Biochemist: The target is a DUF1857 domain-containing protein from Pseudohongiella: MEFEHIIEVNDLSNPDMLALSREVLWQGLVYRASYPDHFNPALSCRLEPGTENRFVRCIDVGELQLRDEVTLVPMQEIHTLIDGRTQAMHAESVTSIDEPEPGRLFVRFRYRRDAIAVEGGLNANDYLKEAYRQQDLEAIKTIREMAANKQLSGNSGH

The starting minibinder is: MTEKEKFSAAARELNRKVEKPDLEFLMIVFAGIIQRAYKNNDDTNFGLFAIALDEVYKERKAQ

Predicted starting complex, target first:
């Protein structure tokens, strides 16, 4: 299945909302990609050494172990790949920053994965899409909170 | 049959048809939703599905 959604990070019509810079938003997205277990209580994650823009996340949940290849396009996109040719499932994602006007920031999340093999009236794949949306919304909320607490500008070195 | 009972029945059918790797992946995506559903007594169809999924996962894990 393939789907996408967009989250508005800055609402320039709301002067009471903290507006993030593209740089701070990027650092938050990279932090999430590097430490997904800080955003998701169900998994543990270990990073394999790589280059600054390409690394592997080894993700564990229950008995499932996944190798997730991460590619960074600095200040623009984060790509992930779980290669189904060698693993239990195939999953791809692209997280990108859209800035149609200066300071008006959106994050676009695009997903492609194998559909859950379920039939009949059960909406498991529709609920899965909704769960992705909510998880990403919570991640953006967390990044905004980290920015408000000045945790991103000082932690760019991990 | 209540809405909760309908989702519990649907979740048991999901348990029979979904392979273990897919079930475990659903727990990755749904973990935060499950926590909030219990905390808030979420009775929406989405919240009830999340709770039913958690019950199915715990049942399979105990086997």
């Amino acid at each position: 299945m393939e789907f996408e959604h967009i989250i508005e990070v800055n609402d320039l019509s709301n002067p009471d909302m903290l507006a993030l810079s593209r740089e701070v938003l990027w650092q938050g997205l990279v932090y999430r990609a590097s430490y997904p277990d800080h955003f998701n209580p169900a998994l543990s994650c270990r990073l394999e050494p790589g280059t600054e823009n390409r690394f592997v996340r080894c993700i564990d949940v229950g008995e499932l172990q996944l190798r997730d290849e991460v590619t960074l396009v600095p200040m623009q996109e984060i790509h992930t790949l779980i290669d189904g040719r060698t693993q239990a499932m195939h999953a791809e994602s692209v997280t990108s920053i859209d800035e149609p006007e200066p300071g008006r920031l959106f994050v676009r999340f695009r997903y492609r994965r194998d559909a859950i093999a379920v039939e009949g009236g059960l909406n498991a794949n529709d609920y899965l899409k909704e769960a992705y949306r909510q998880q990403d919304l919570e991640a953006i909320k967390t990044i905004r909170e980290m920015a408000a607490n000045k945790q991103l500008s000082g932690n760019s070195g991990h | 049959m209540t809405e909760k009972e309908k989702f519990s029945a649907a979740a048991r059918e999901l348990n029979r048809k979904v392979e273990k790797p897919d079930l475990e992946f659903l727990m990755i995506v749904f973990a935060g939703i499950i926590q909030r559903a219990y905390k808030n007594n979420d009775d929406t169809n989405f919240g009830l599905f999340a709770i039913a999924l958690d019950e199915v996962y715990k049942e399979r894990k105990a086997q």

Structural biologist: However plausible they look, all the structures and binding effects here are computed, not measured.

Biochemist: What does A31->R/R36->K/N45->S do to the binder?

Structural biologist: It is predicted to bind worse. K36 forms a salt bridge with target E138, but R31 loses alanine's contact with target P41, and binder E24 loses its hydrogen bonds to the target backbone. S45, like asparagine, only grazes the target. No single edit can be blamed.

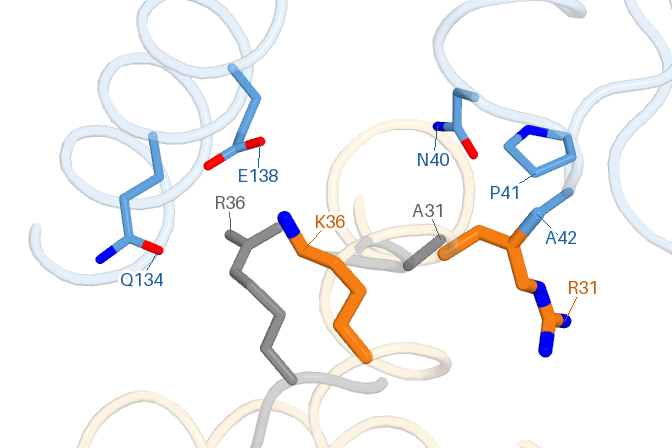
A31->R and R36->K near target P41, A42 and E138, with old side chains gray, new ones orange and target residues blue. Throughout, dashed lines are the polar contacts of just the one model drawn; the text goes by what most predictions agree on, which may be fewer bonds.

Biochemist: And E13->K/P21->E?

Structural biologist: Predicted binding is worse. K13 reaches target E119, and E21, at the start of helix 2, adds target L64 to proline's contact with A88. However, the salt bridge between binder D22 and target R113 disappears.

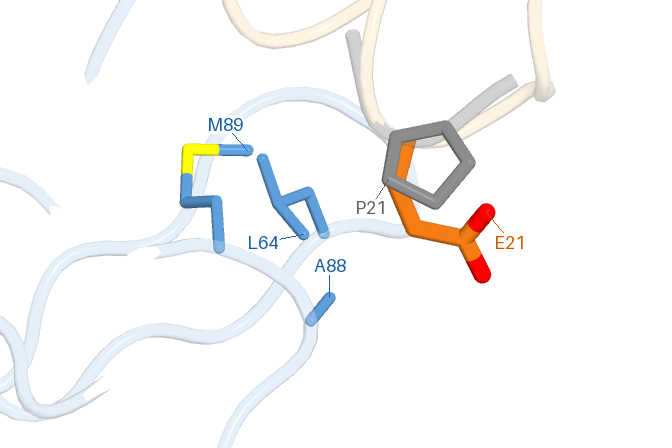
P21->E beside target L64, A88 and M89.

Biochemist: What about E24->R/R36->Q/F46->W?

Structural biologist: That is predicted to bind far worse, with no reliable placement on the target. The original residues touched target E63 and L64, E138, and the Y127–Q134 stretch of helix, respectively, so several areas are disturbed together.

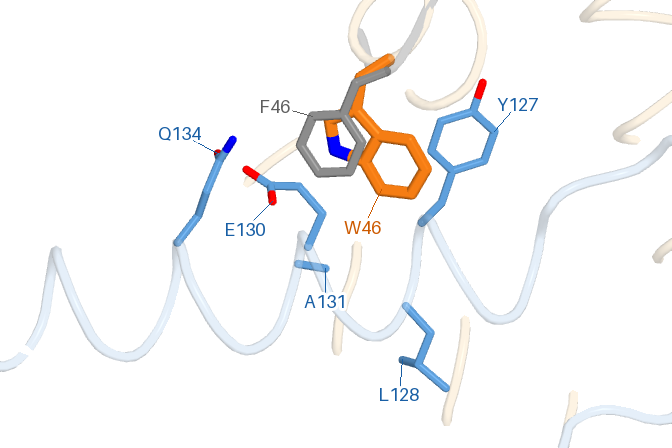
F46->W overlaid on the baseline pose, near target Y127, E130, A131 and Q134.

Biochemist: L14->F/L26->R?

Structural biologist: Far worse in the prediction, and its position on the target is uncertain. The leucines lay against target V118 and L128. Putting arginine's charge against L128 is a plausible cost, though the larger phenylalanine may contribute.

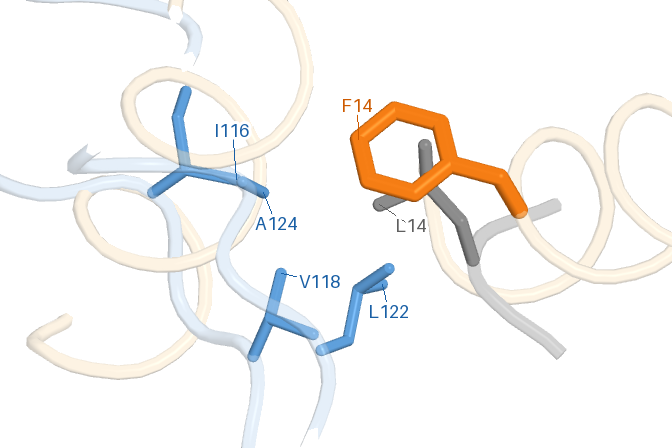
L14->F overlaid on the baseline pose, near target I116, V118, L122 and A124.

Biochemist: How does P21->E/N45->D fare?

Structural biologist: It is expected to bind worse. E21 again touches target L64 and A88, while neighboring binder D22 slips off target I116. D45 remains at the fringe of target Y127.

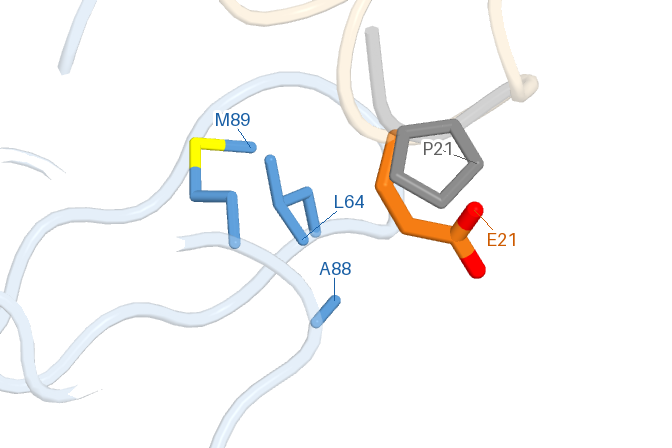
P21->E with target L64, A88 and M89.

Biochemist: And N45->D alone?

Structural biologist: This variant is predicted to bind better and becomes the baseline. Position 45, in helix 3, only brushes target Y127 either way. Elsewhere, binder I33 and R36 gain contact with target Q134, so the benefit may be indirect. The comparison also implicates P21->E in the previous loss.

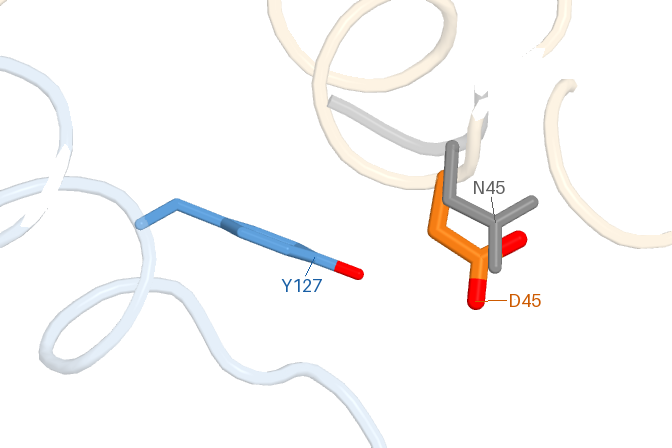
N45->D near target Y127.

Biochemist: What does E13->K/P21->E do on this baseline?

Structural biologist: It is predicted to bind far worse. Position 13 leaves target L122, and E21 reaches target L64 as before. Binder D22 loses its salt bridge to target R113, and binder F25 loses target Y132. Rigid, nonpolar proline may set up the start of helix 2 better than glutamate.

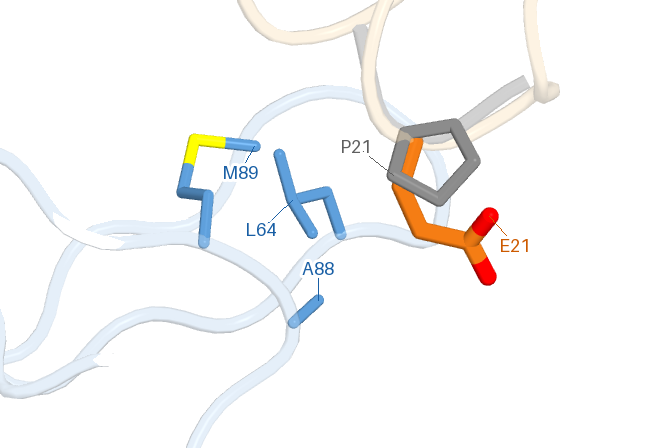
P21->E next to target L64, A88 and M89.

Biochemist: And E13->K by itself?

Structural biologist: Predicted binding is worse, though less so than with P21->E. This helix 1 position trades target L122 for E119, while binder K17 and F49 lose target V118 and A124. Approaching an opposite charge apparently isn't enough here.

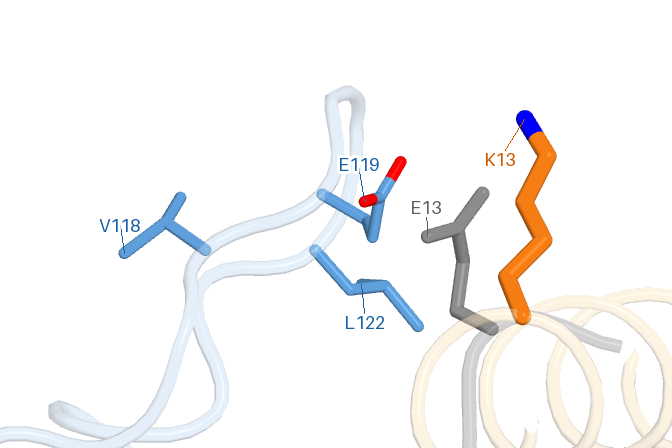
E13->K near target V118, E119 and L122.

Biochemist: What about E3->K/E19->S/Y38->K?

Structural biologist: It is predicted to bind far better, and all three edits enter the baseline. None of these positions steadily touches the target before or after, so direct contacts don't explain it. The binder shifts: its F7 gains target L122, its F25 gains I82, and its K20 loses a salt bridge to E63. Added positive charge might suit this acidic target, but the edits' contributions can't be separated.

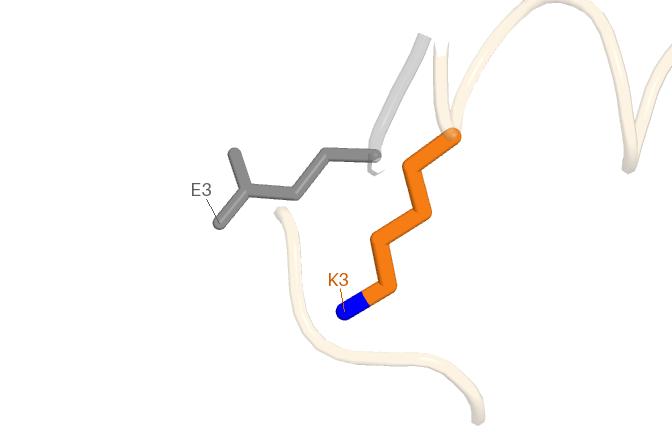
E3->K, with no target residue close enough to be drawn.

Biochemist: R36->K on its own?

Structural biologist: Predicted binding is about the same, so arginine stays. Its salt bridge to target E138 vanishes with lysine, suggesting that this pairing contributes little.

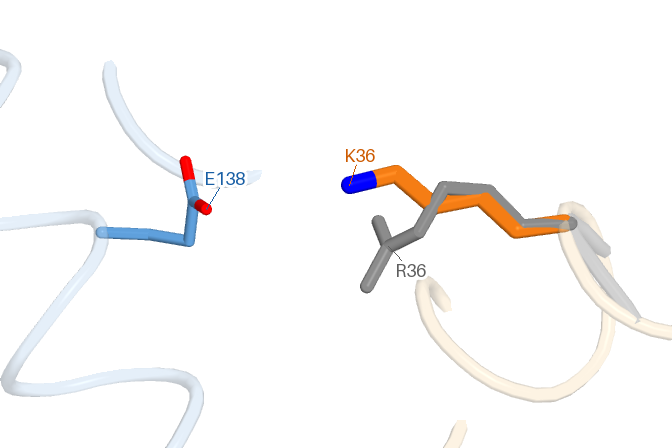
R36->K near target E138.

Biochemist: Q35->M/D45->W/F49->R?

Structural biologist: The prediction is far worse binding. M35 adds target P41 to its contact with A42, and W45 finds no steady partner. F49 covered target L122, A124 and Y127, whereas arginine keeps only Y127. Losing that hydrophobic cover is a likely cause, though it isn't isolated.

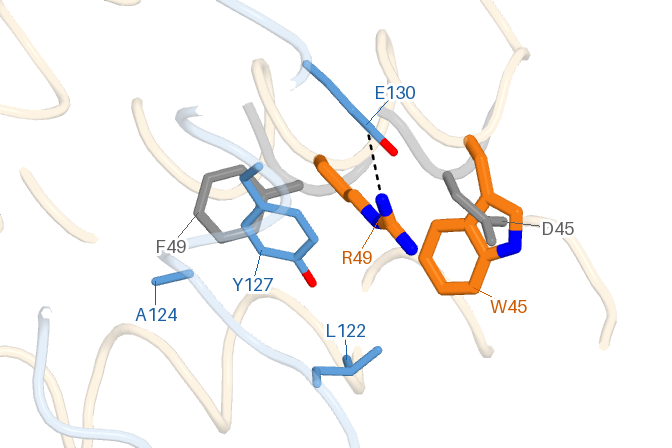
F49->R and D45->W near target L122, A124, Y127 and E130.

Biochemist: How about V18->I/M27->L/I33->N?

Structural biologist: There is little predicted change, and the baseline stands. I18 sits more fully against target I116, and L27 keeps methionine's contact with target L64. N33 exchanges packing on target A131 for a hydrogen bond to Q135, which may be an even trade.

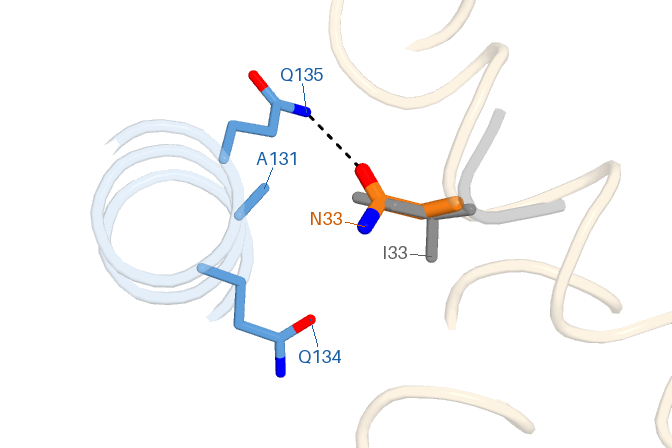
I33->N beside target A131, Q134 and Q135.

Biochemist: And E13->K/K20->L?

Structural biologist: That is predicted to bind better, and both edits join the baseline. Position 13 goes from skimming target E119 to resting on G120, and binder L14 regains target V118. Position 20 has no steady contact either way. Since E13->K alone hurt earlier, the gain may come from L20 or from the shifted pose giving lysine different surroundings.

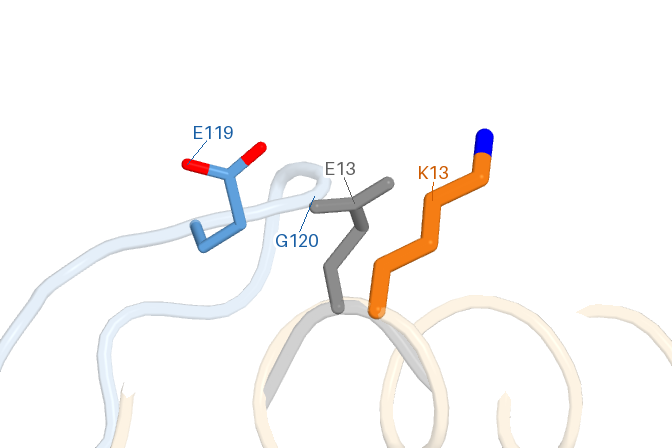
E13->K near target E119 and G120.

Biochemist: What does F25->N/F30->L/F49->N do?

Structural biologist: It is expected to bind far worse. F25 nestled among target I82, M89, A91, R113 and L128; asparagine retains only M89 and a hydrogen bond to R113. L30 loses target L128 and A131, N49 loses L122 and A124, and the binder moves. Smaller side chains probably leave these largely hydrophobic surfaces underfilled.

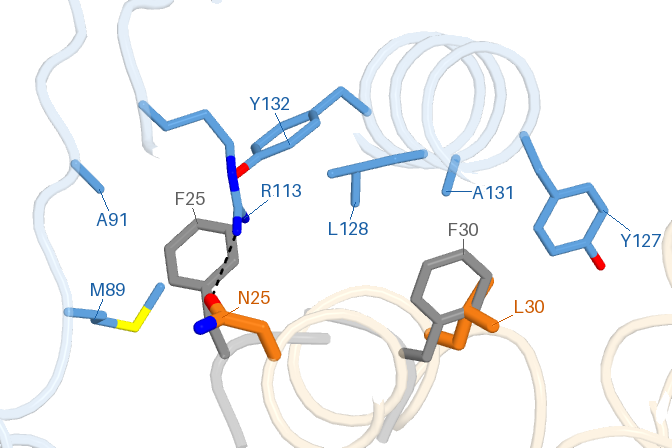
F25->N and F30->L among target M89, R113, Y127, L128 and A131.

Biochemist: K13->E/L14->K?

Structural biologist: Binding is predicted to be essentially unchanged, so neither edit is kept. Position 13 loses target G120, while position 14 swaps packing on target V118 for a hydrogen bond to the E119 backbone. This loop seems to accept either kind of partner.

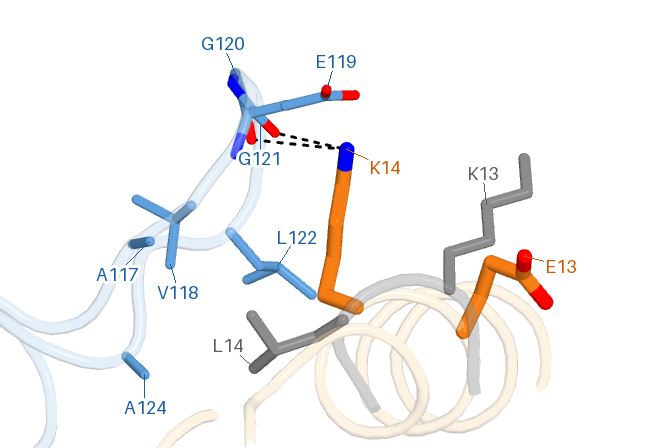
L14->K and K13->E beside target V118, E119 and G120.

Biochemist: What about K39->E?

Structural biologist: Again about the same in the prediction, and lysine stays. Neither side chain at this helix 2 position steadily touches the target, which may explain why reversing the charge matters so little.

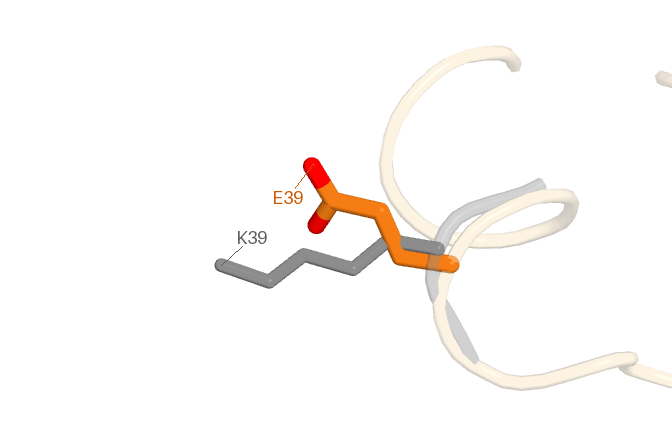
K39->E, with no target residue near enough to be drawn.

Biochemist: G32->Q/I33->L/F46->L?

Structural biologist: This variant is predicted to bind worse. Q32 reaches further than glycine, hydrogen-bonding to the backbone of target F39 and touching E138, and L33 stays on target A131. But L46 loses phenylalanine's reach to target A131 and Q134, and the binder's D22 salt bridge to R113 breaks. Those losses may outweigh the gains.

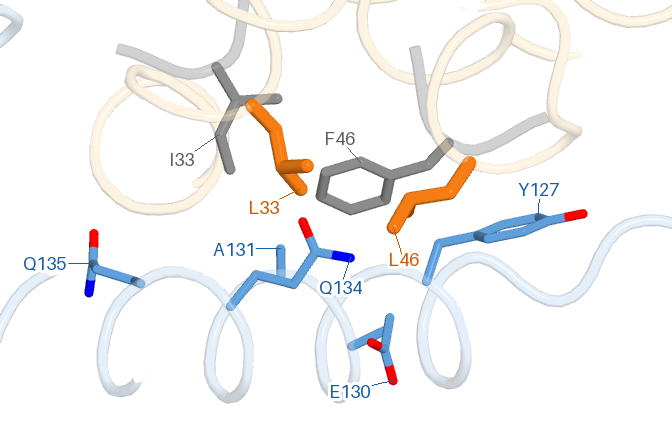
F46->L and I33->L near target Y127, E130, A131 and Q134.

Biochemist: And F46->W alone?

Structural biologist: Predicted binding is worse. Tryptophan keeps target Y127, E130 and A131 but loses Q134 despite its larger ring. Phenylalanine's shape probably matches this helix face better.

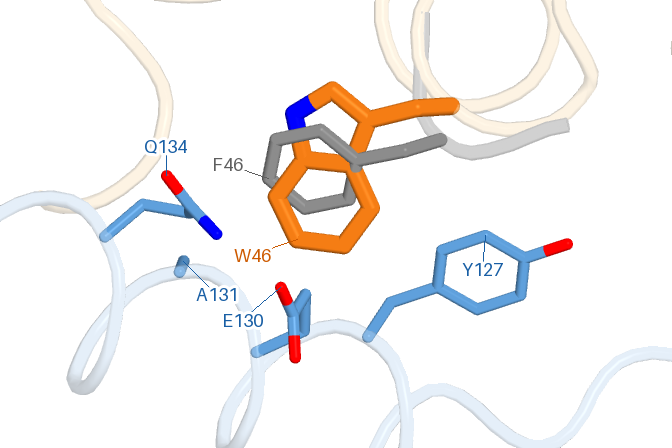
F46->W against target Y127, E130, A131 and Q134.

Biochemist: Which design is best overall?

Structural biologist: The one carrying E3->K/E13->K/E19->S/K20->L/Y38->K/N45->D. It is predicted to bind far better than the start, with a confidently modelled interface.

Its sequence is: MTKKEKFSAAARKLNRKVSLPDLEFLMIVFAGIIQRAKKNNDDTDFGLFAIALDEVYKERKAQ

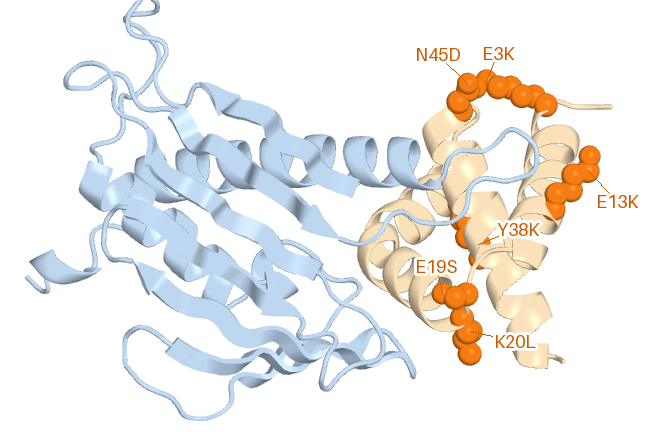
The final complex, with the target pale blue, the binder pale orange and side chains that differ from the start as orange spheres.

Biochemist: So what does this target want from a binder?

Structural biologist: The predictions favor a hydrophobic core on helices 2 and 3. Binder F25 fills the site around target I82, M89 and L128, with L26, I28 and V29 covering target I116, V61, L64 and Y132 between them. F30, F46 and F49 lie along the target surface from L122 to Q134. Phenylalanine is favored at all four aromatic positions, though only 46 was varied alone. At the start of helix 2, the predictions favor proline at 21 and retaining D22 opposite target R113.

They disfavor glutamate at 21, tryptophan at 46, and combinations that shrink the core side chains or put charge among them. Binder positions 14, 33, 36 and 39 look more tolerant, and a new hydrogen bond or salt bridge doesn't reliably help. The predicted gains all come from edits at the rim or away from the target, with the core side chains kept.